A cysteine set in a loop, with a tryptophan and several tyrosines nearby, was the distinguishing feature of this site on peptide methionine sulfoxide reductase MsrA, an enzyme that repairs oxidized methionine. A 72-residue minibinder met the site with two helices, and each of its mutants was compared with the best design up to that point, called the reference. All structures and effects on binding were computed from predictions of the interface, and none was measured.

Target sequence: MVYLLLKSLLLSSLTLSSALMVNETNNQPSILAQDKEVVTLGGGCFWCIEAFFDELEGVERAESGYSGGWVDNPTYQRVCTGTTGHAEVVQVTFDPRIISLREILEVFFTMHDPTTLNRQGADIGTQYRSVIFYRNQEQKAVAEQVVREIHDAHLWEAPIVTEIAPFTAFYKAEDYHQEYYKRNPGQGYCRVVIAPKIEKFREHFRKKLRRK

Starting binder: DDPTIEEIVEEHLPNAQEITQQLIDRLREVAAEGGGDAPDQAREALLTFLSQIRRLGLDFEAQLQDHFEKNQ

In silico complex, binder last:
């Protein structure tokens, strides 16, 4: 008698818990937040790297900034001294249902030299290092796989030196740095250095470009 | 977020001085160590300095451009 009453009470309790769990899942905004993925990438001057990601379909936002150093809230001028430990980076927010992390990294590795330790062309210093700051083990695994494939394909005459490190913090650069190429296409560095790279980028990734 | 011309200059000058001091210190170190690699090490120190100064100059130009656009 008592044993059967206790079983009935336990079954009723489980039914109430199921109703609460269903209600919770139906109203969770975190499902919508999981539609966006973030990765932080350094590959030389962020004016150049940002310009590629600003044109890709599925990229919601590409923000120029600083990451991986030991100075909090750095200025561009302090980062230029090479003493902050920061890389110039672009923080890419994207919809992985439209563009995958692998496709993001294919653009990244196509559009910069990943073989030059602490430099990118004429830009010399740890702030210009090739780096991927991952947010989870899945991102780390994809990055390592892409690096292995590029190395095995012999796309470069020297080893890939890209740092693959855990993300810690991102400091957004000053507003006048954001979308710099788009806003200043006539500026000398943009015209001479970035524009030829953008032209090659558009030819190479034509089918991934943001629709006008 | 709207610095004066004086503030823009004051932010760039100390960092240019630090970059210059880094070159001086590095060249002194290379000279003190000596050896067959000294000319290459001095060349790399100079290239690093030129890279840093060029970048600081590009930022100075960008910040001045932004300032004049916001104030006219």

In the starting model, the binder's first helix lay against Gln77 and Thr81 of the target. Its second helix made most of the contacts, reaching from the target's Ile124, past the cysteine, Cys45, and the tryptophan, Trp47, to Tyr176.

Carrying Q63I, the binder was predicted to bind far worse than the starting design. Gln63, on its second helix, had rested against target Tyr176 and formed a hydrogen bond with it. Isoleucine has no polar group to sustain that bond, which may explain the loss, although the mutant could not be placed reliably on the target.

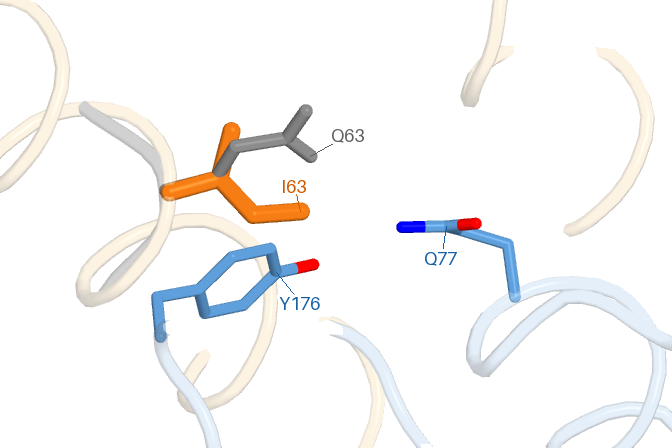
Q63I beside target Gln77 and Tyr176, with the old side chain in gray, the new one in orange and target residues in blue. Only one of the repeated predictions is pictured each time, with dashes for its possible hydrogen bonds; the description keeps to bonds found in a majority of the models.

H12M, on the first helix, was a predicted gain for binding. The binder's His12 had touched target Gln77 and formed a hydrogen bond with it; Met12 also lay against Gln77, with a hydrogen bond now involving the backbone. A flexible methionine may have fitted this surface more easily, but such similar contacts offered little explanation. The mutant became the reference.

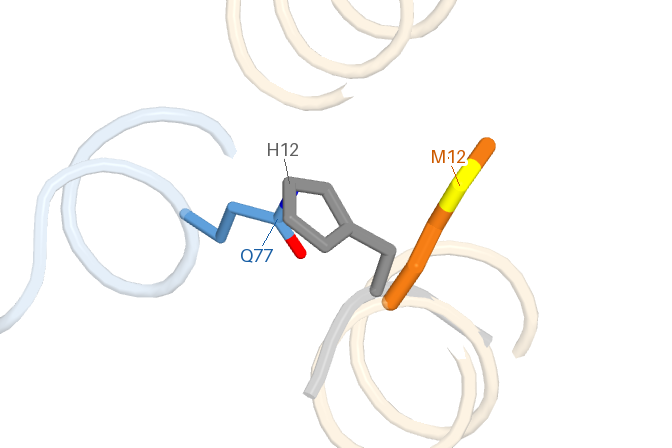
H12M next to Gln77 of the target.

With D59S and F60L on the second helix, the binder's modelled grip was far looser than before. Its Asp59 had sat against target Tyr76 and Tyr176, with hydrogen bonds to Gln77, Tyr176 and His177. The shorter, neutral serine kept the bonds to Gln77 and Tyr176 but lost His177. Binder Phe60 had only grazed Gln77, and leucine made no lasting contact, so the serine seemed the likelier cause, though it was not tested alone.

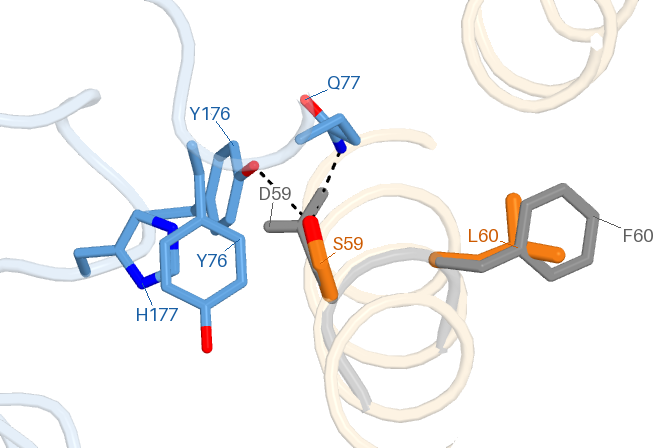
D59S and F60L with target Tyr76, Gln77, Tyr176 and His177.

Predicted binding after R54K and L56F was far worse than that of the reference. On the second helix, Arg54 had formed a salt bridge with target Asp123, while Leu56 had nestled against target Gln77 and Cys80. Lysine keeps the charge with less reach, and phenylalanine needs more room than leucine. Either could have disturbed the fit, and the mutant gave no dependable complex in which to tell them apart.

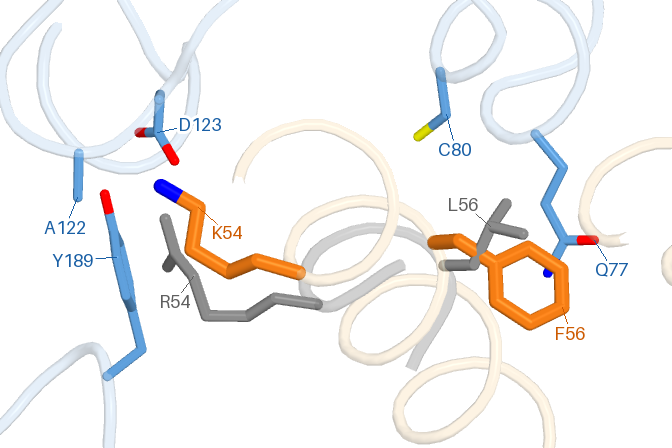
R54K and L56F among target Gln77, Cys80, Ala122, Asp123 and Tyr189.

Bearing E11S and L58H, the binder was expected to bind less well than the reference. On the first helix, serine gave up the hydrogen bond from Glu11 to target Thr75. On the second, histidine still touched target Trp47 and Tyr189 as Leu58 had, though a polar ring may suit that aromatic surface less well. The salt bridge from binder Arg55 to target Asp123 was also among the lost contacts, leaving several possible causes.

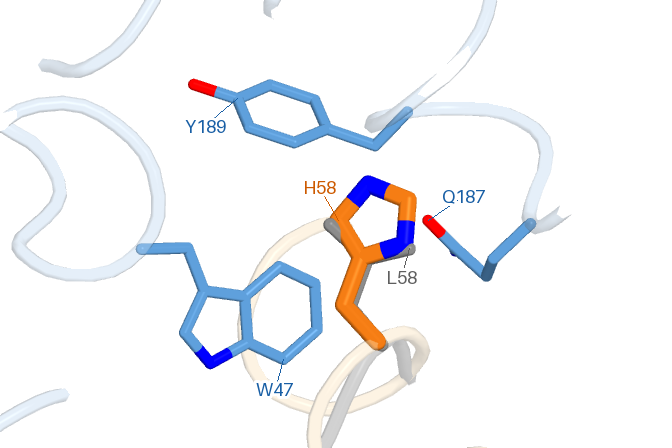
L58H with target Trp47, Gln187 and Tyr189.

E18R with S51W was a large computed loss, and no trustworthy arrangement of the two proteins emerged. Glu18 of the first helix had touched target Thr81, and Ser51 of the second had formed hydrogen bonds to the backbone of target Ala122 and Ile124. So close an approach to a loop probably left little room for tryptophan, although the charge reversal at binder position 18 could have contributed.

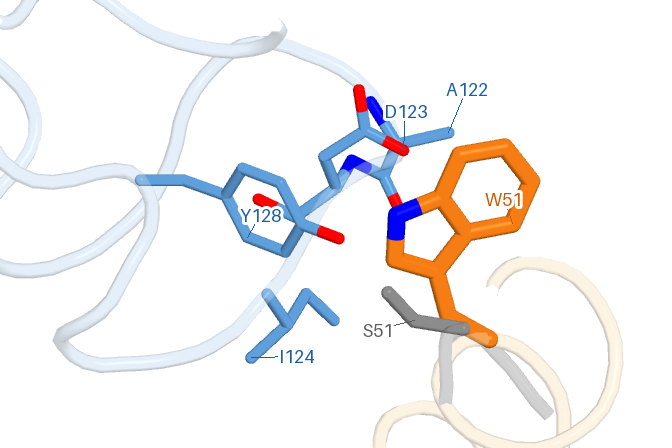
S51W beside target Ala122, Asp123, Ile124 and Tyr128.

The D59T mutant's predicted hold on the target was far looser than the reference's, and its placement was uncertain. Here the change at binder position 59 stood alone. Threonine is polar, but it is uncharged and branches close to the backbone, and it presumably could not reproduce the carboxylate's hydrogen bonds to target Gln77, Tyr176 and His177.

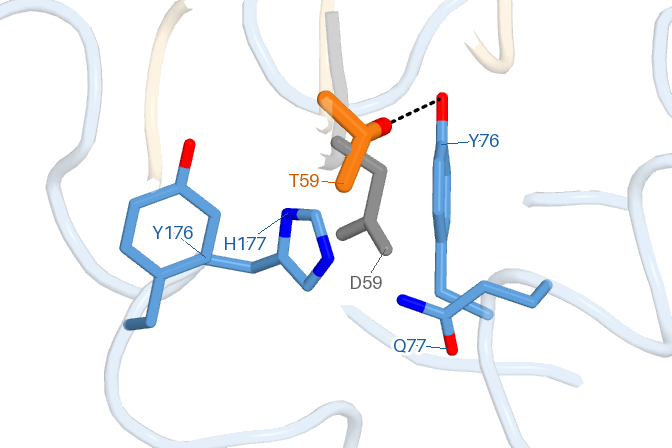
D59T among target Tyr76, Gln77, Tyr176 and His177.

After Q22R and D59A, computed binding fell far below that of the reference. On the first helix, Arg22 preserved the hydrogen bond that Gln22 had made to the backbone of target Thr81 and added contact with Thr83. The binder's Ala59 still touched target Tyr76 but made none of the aspartate's hydrogen bonds. Their loss was the more plausible cause, in keeping with the threonine result.

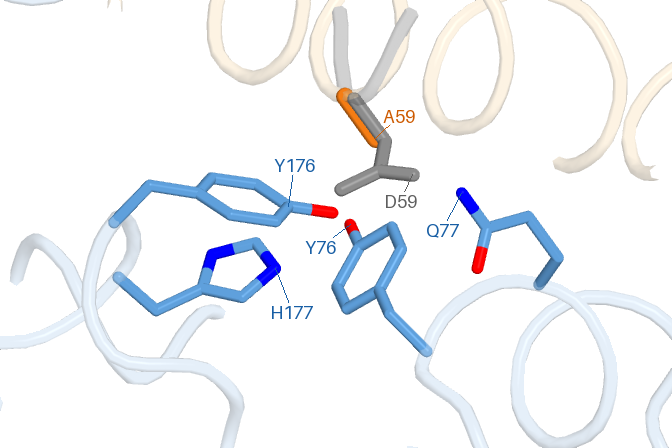
D59A with Tyr76, Gln77, Tyr176 and His177 of the target.

Carrying S51Y and A62Y, the binder was predicted to bind far more weakly than the reference. Both mutations put large rings in place of small residues on the second helix: Ser51 had lain against target Ile124, and Ala62 against target Tyr176 and Tyr180. Crowding at either place was a reasonable inference, but the modelled complex was too uncertain to show it.

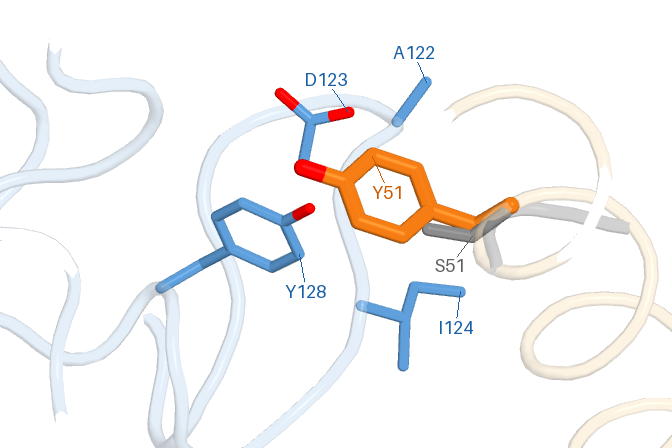
S51Y alongside target Ala122, Asp123, Ile124 and Tyr128.

N15Y together with R55H was a gain for predicted binding. On the first helix, Tyr15 covered the same target residues as Asn15, namely Gln77, Arg78 and Thr81, with a broader side chain. On the second, Arg55 had reached target Cys45, Tyr128 and Tyr189, forming a salt bridge with Asp123 and a hydrogen bond with Tyr189. His55 exchanged those polar links for hydrogen bonds to target Tyr76, Asp123 and Tyr128, while staying against Cys45 and Tyr189.

A compact ring able to donate and accept hydrogen bonds may suit this tyrosine-lined pocket, although its contribution could not be separated from that of the binder's new tyrosine. The gain came despite the loss of hydrogen bonds from binder Met12 and Ser51 to target Gln77 and Ala122, respectively. Both mutations passed into the new reference.

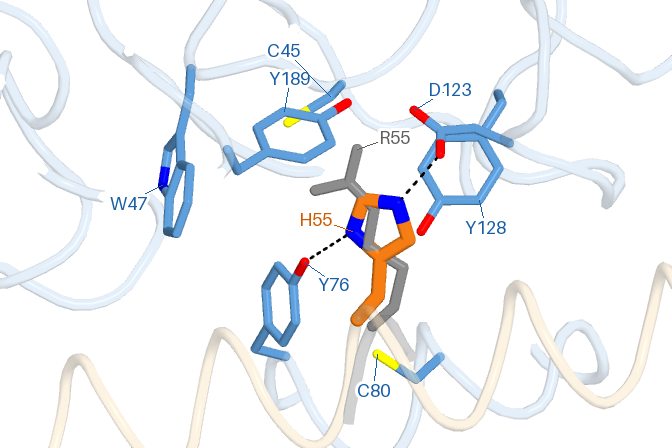
R55H amid target Cys45, Trp47, Tyr76, Asp123, Tyr128 and Tyr189.

The Q63L mutant's modelled grip was far looser than before, with no reliable position on the target. Leucine, unlike isoleucine, is very comfortable in a helix, yet both fared badly at binder position 63. This pointed to what they shared, the absence of the amide that had formed a hydrogen bond with target Tyr176.

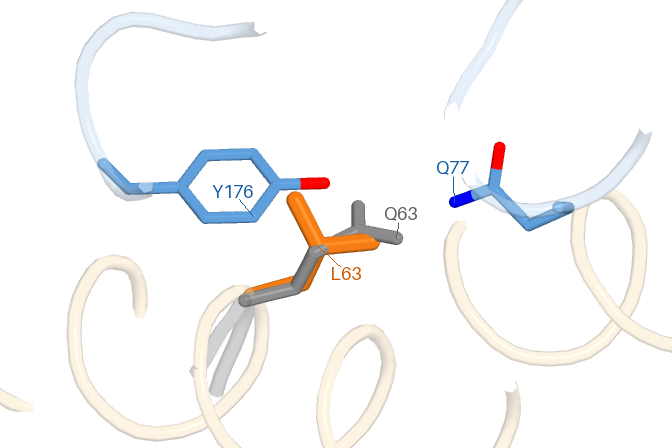
Q63L near target Gln77 and Tyr176.

Binding after E18H and Q52I was predicted to be worse than that of the reference. The binder's His18 lost the glutamate's contact with target Thr81. On the second helix, Ile52 only brushed target Cys80 and Thr81, where Gln52 had formed a hydrogen bond to the Thr81 backbone. Bonds from binder Gln22 to that backbone and from binder His55 to target Tyr128 also disappeared, suggesting that the disturbance spread beyond the mutated positions.

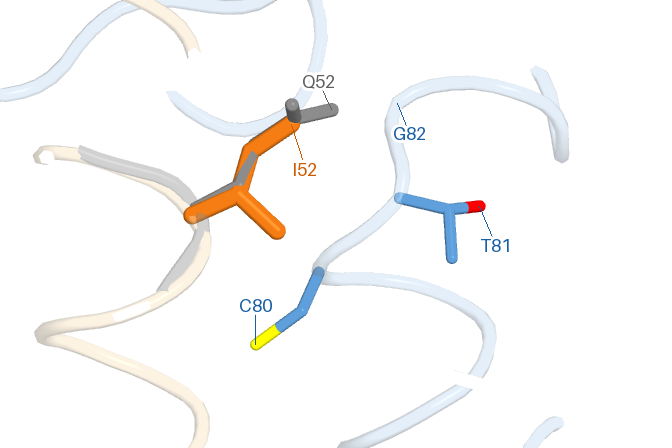
Q52I beside target Cys80, Thr81 and Gly82.

With H55F and A62E, the binder was expected to bind far worse than the reference, and it could not be positioned with confidence. Phenylalanine kept a ring at binder position 55 but lacked the nitrogens needed for hydrogen bonds to target Tyr76, Asp123 and Tyr128. Glutamate brought length and charge where binder Ala62 had met target Tyr176 and Tyr180. Either change might have been enough.

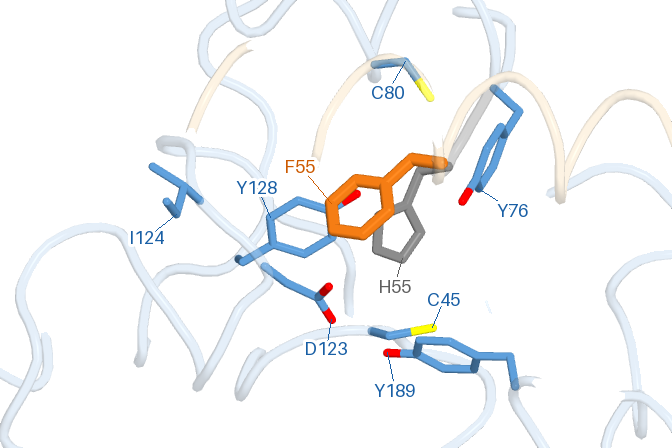
H55F with target Cys45, Tyr76, Asp123, Tyr128 and Tyr189.

The pair I19S and D59Y was a large predicted loss and yielded no credible complex. Serine removed most of the nonpolar surface that Ile19, on the first helix, had presented to target Thr81. Tyrosine put a bulky neutral ring in place of binder Asp59. The two effects were inseparable, but the outcome matched those of the smaller replacements for this aspartate.

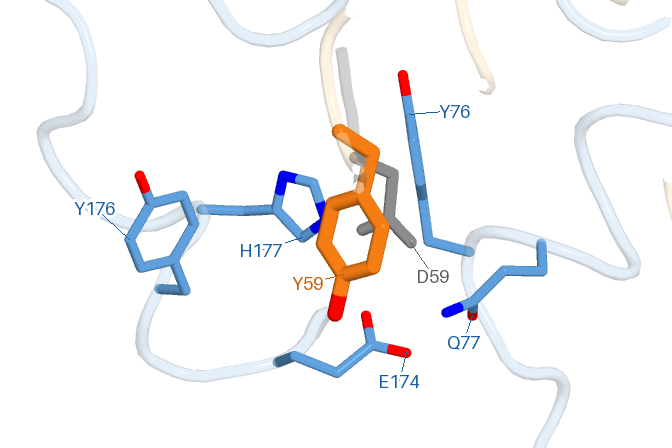
D59Y among target Tyr76, Gln77, Glu174, Tyr176 and His177.

With T48E and L56V, both on the second helix, the computed grip was about as tight as before. Glu48 lay against target Ile124 as threonine had, and Val56 retained leucine's contacts with target Gln77 and Cys80, adding a backbone hydrogen bond to Gln77. Binder Gln63 lost its hydrogen bond to target Tyr176 without an evident net cost, so that bond alone might not explain the need for glutamine there. Neither mutation was kept.

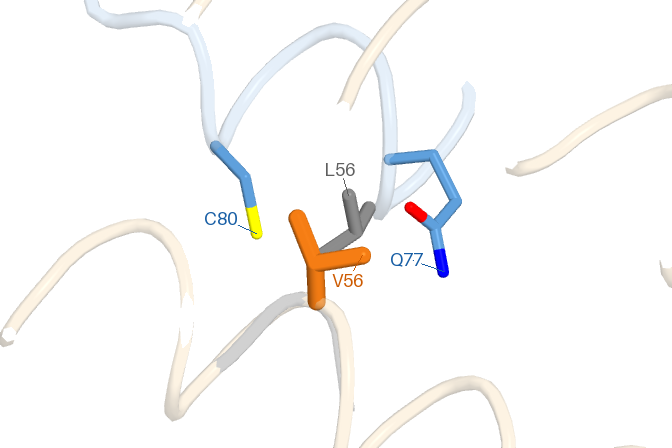
L56V next to target Gln77 and Cys80.

Predicted binding after A62V was on a par with that of the reference, which stayed unchanged. Valine maintained the alanine's contacts with target Tyr176 and Tyr180 and also reached Trp47, while binder Asp59 ceased to rest against Tyr176. The aromatic patch apparently had room for a slightly larger nonpolar group without rewarding it.

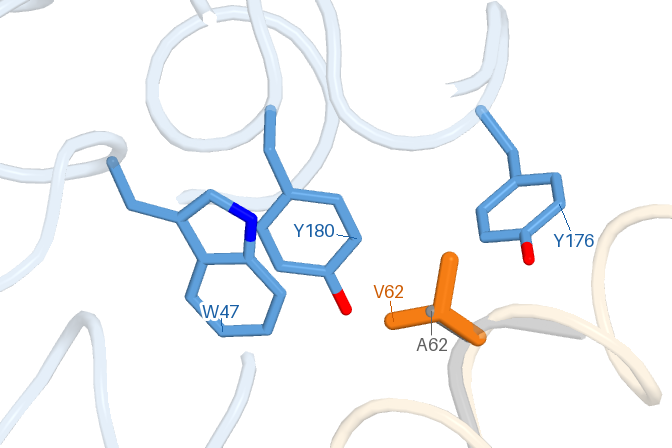
A62V with target Trp47, Tyr176 and Tyr180.

Carrying M12H and F60L, the binder was predicted to bind better than the reference. Its Met12 no longer had a stable contact with the target in that reference, and the restored histidine lay against target Gln77. Neither phenylalanine nor leucine at binder position 60 touched the target consistently, so any effect there was probably indirect. The preference at position 12 may have shifted with Tyr15 one helical turn away, but the pairing left the credit unresolved. Both mutations were retained.

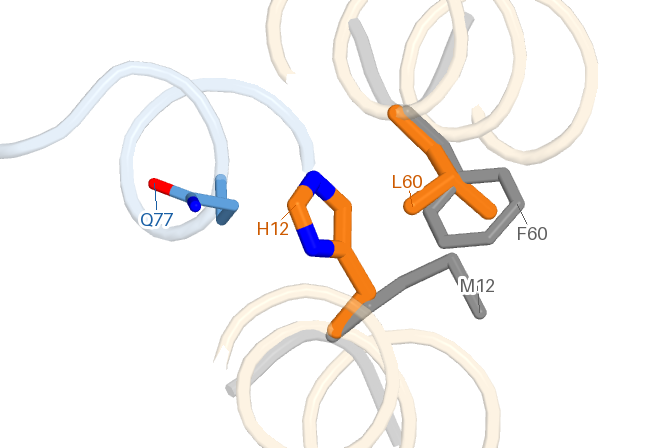
M12H and F60L with Gln77 of the target.

D66Q was neutral for modelled binding and was not carried forward. Near the end of the binder's second helix, aspartate and glutamine both leaned on target Tyr176, suggesting that this contact did not depend on a negative charge.

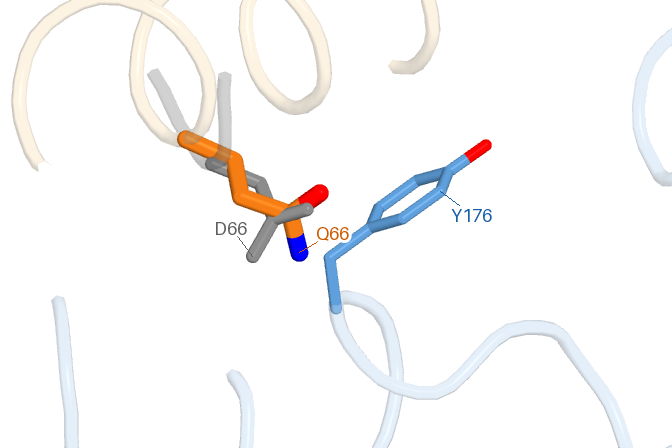
D66Q beside Tyr176 of the target.

The best design overall differed from the start by N15Y, R55H and F60L, with position 12 back at histidine. Its interface was modelled with confidence, and its predicted binding was far better than that of the starting binder.

Its sequence: DDPTIEEIVEEHLPYAQEITQQLIDRLREVAAEGGGDAPDQAREALLTFLSQIRHLGLDLEAQLQDHFEKNQ

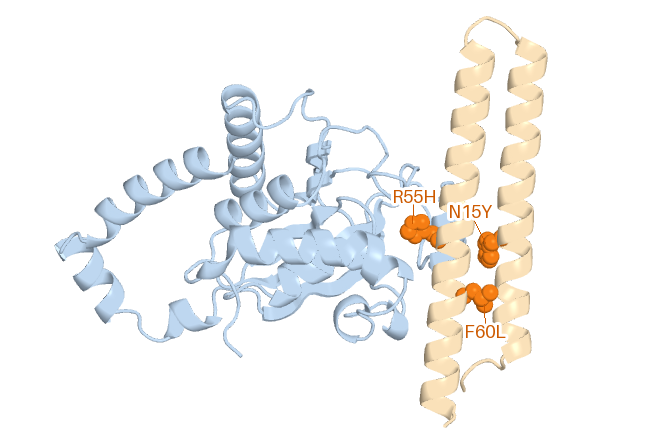
The whole final complex, with the target in pale blue, the binder in pale orange and the side chains changed by N15Y, R55H and F60L as orange spheres.

For this target, the predictions favored a second helix with precisely placed polar side chains. The clearest requirements were Asp59, offering a carboxylate to target Gln77, Tyr176 and His177, and Gln63, offering an amide beside Tyr176. They also favored binder His55, a hydrogen-bonding ring next to target Cys45, in combination with a broad aromatic Tyr15 on the first helix over target Gln77, Arg78 and Thr81.

Around these, and mostly on the evidence of paired mutations, the preferred binder kept a small polar Ser51 against the target's Ile124 loop, Arg54 at target Asp123, and Gln22 and Gln52 at the backbone near target Thr81. It used modest nonpolar side chains at positions 56, 58 and 62, and tolerated the changes tried at 48 and 66. The predictions argued against replacing binder Asp59 or making position 63 aliphatic and, less certainly, against large rings at 51, 56 or 62, a charge at 62, or a ring without hydrogen-bonding atoms at 55.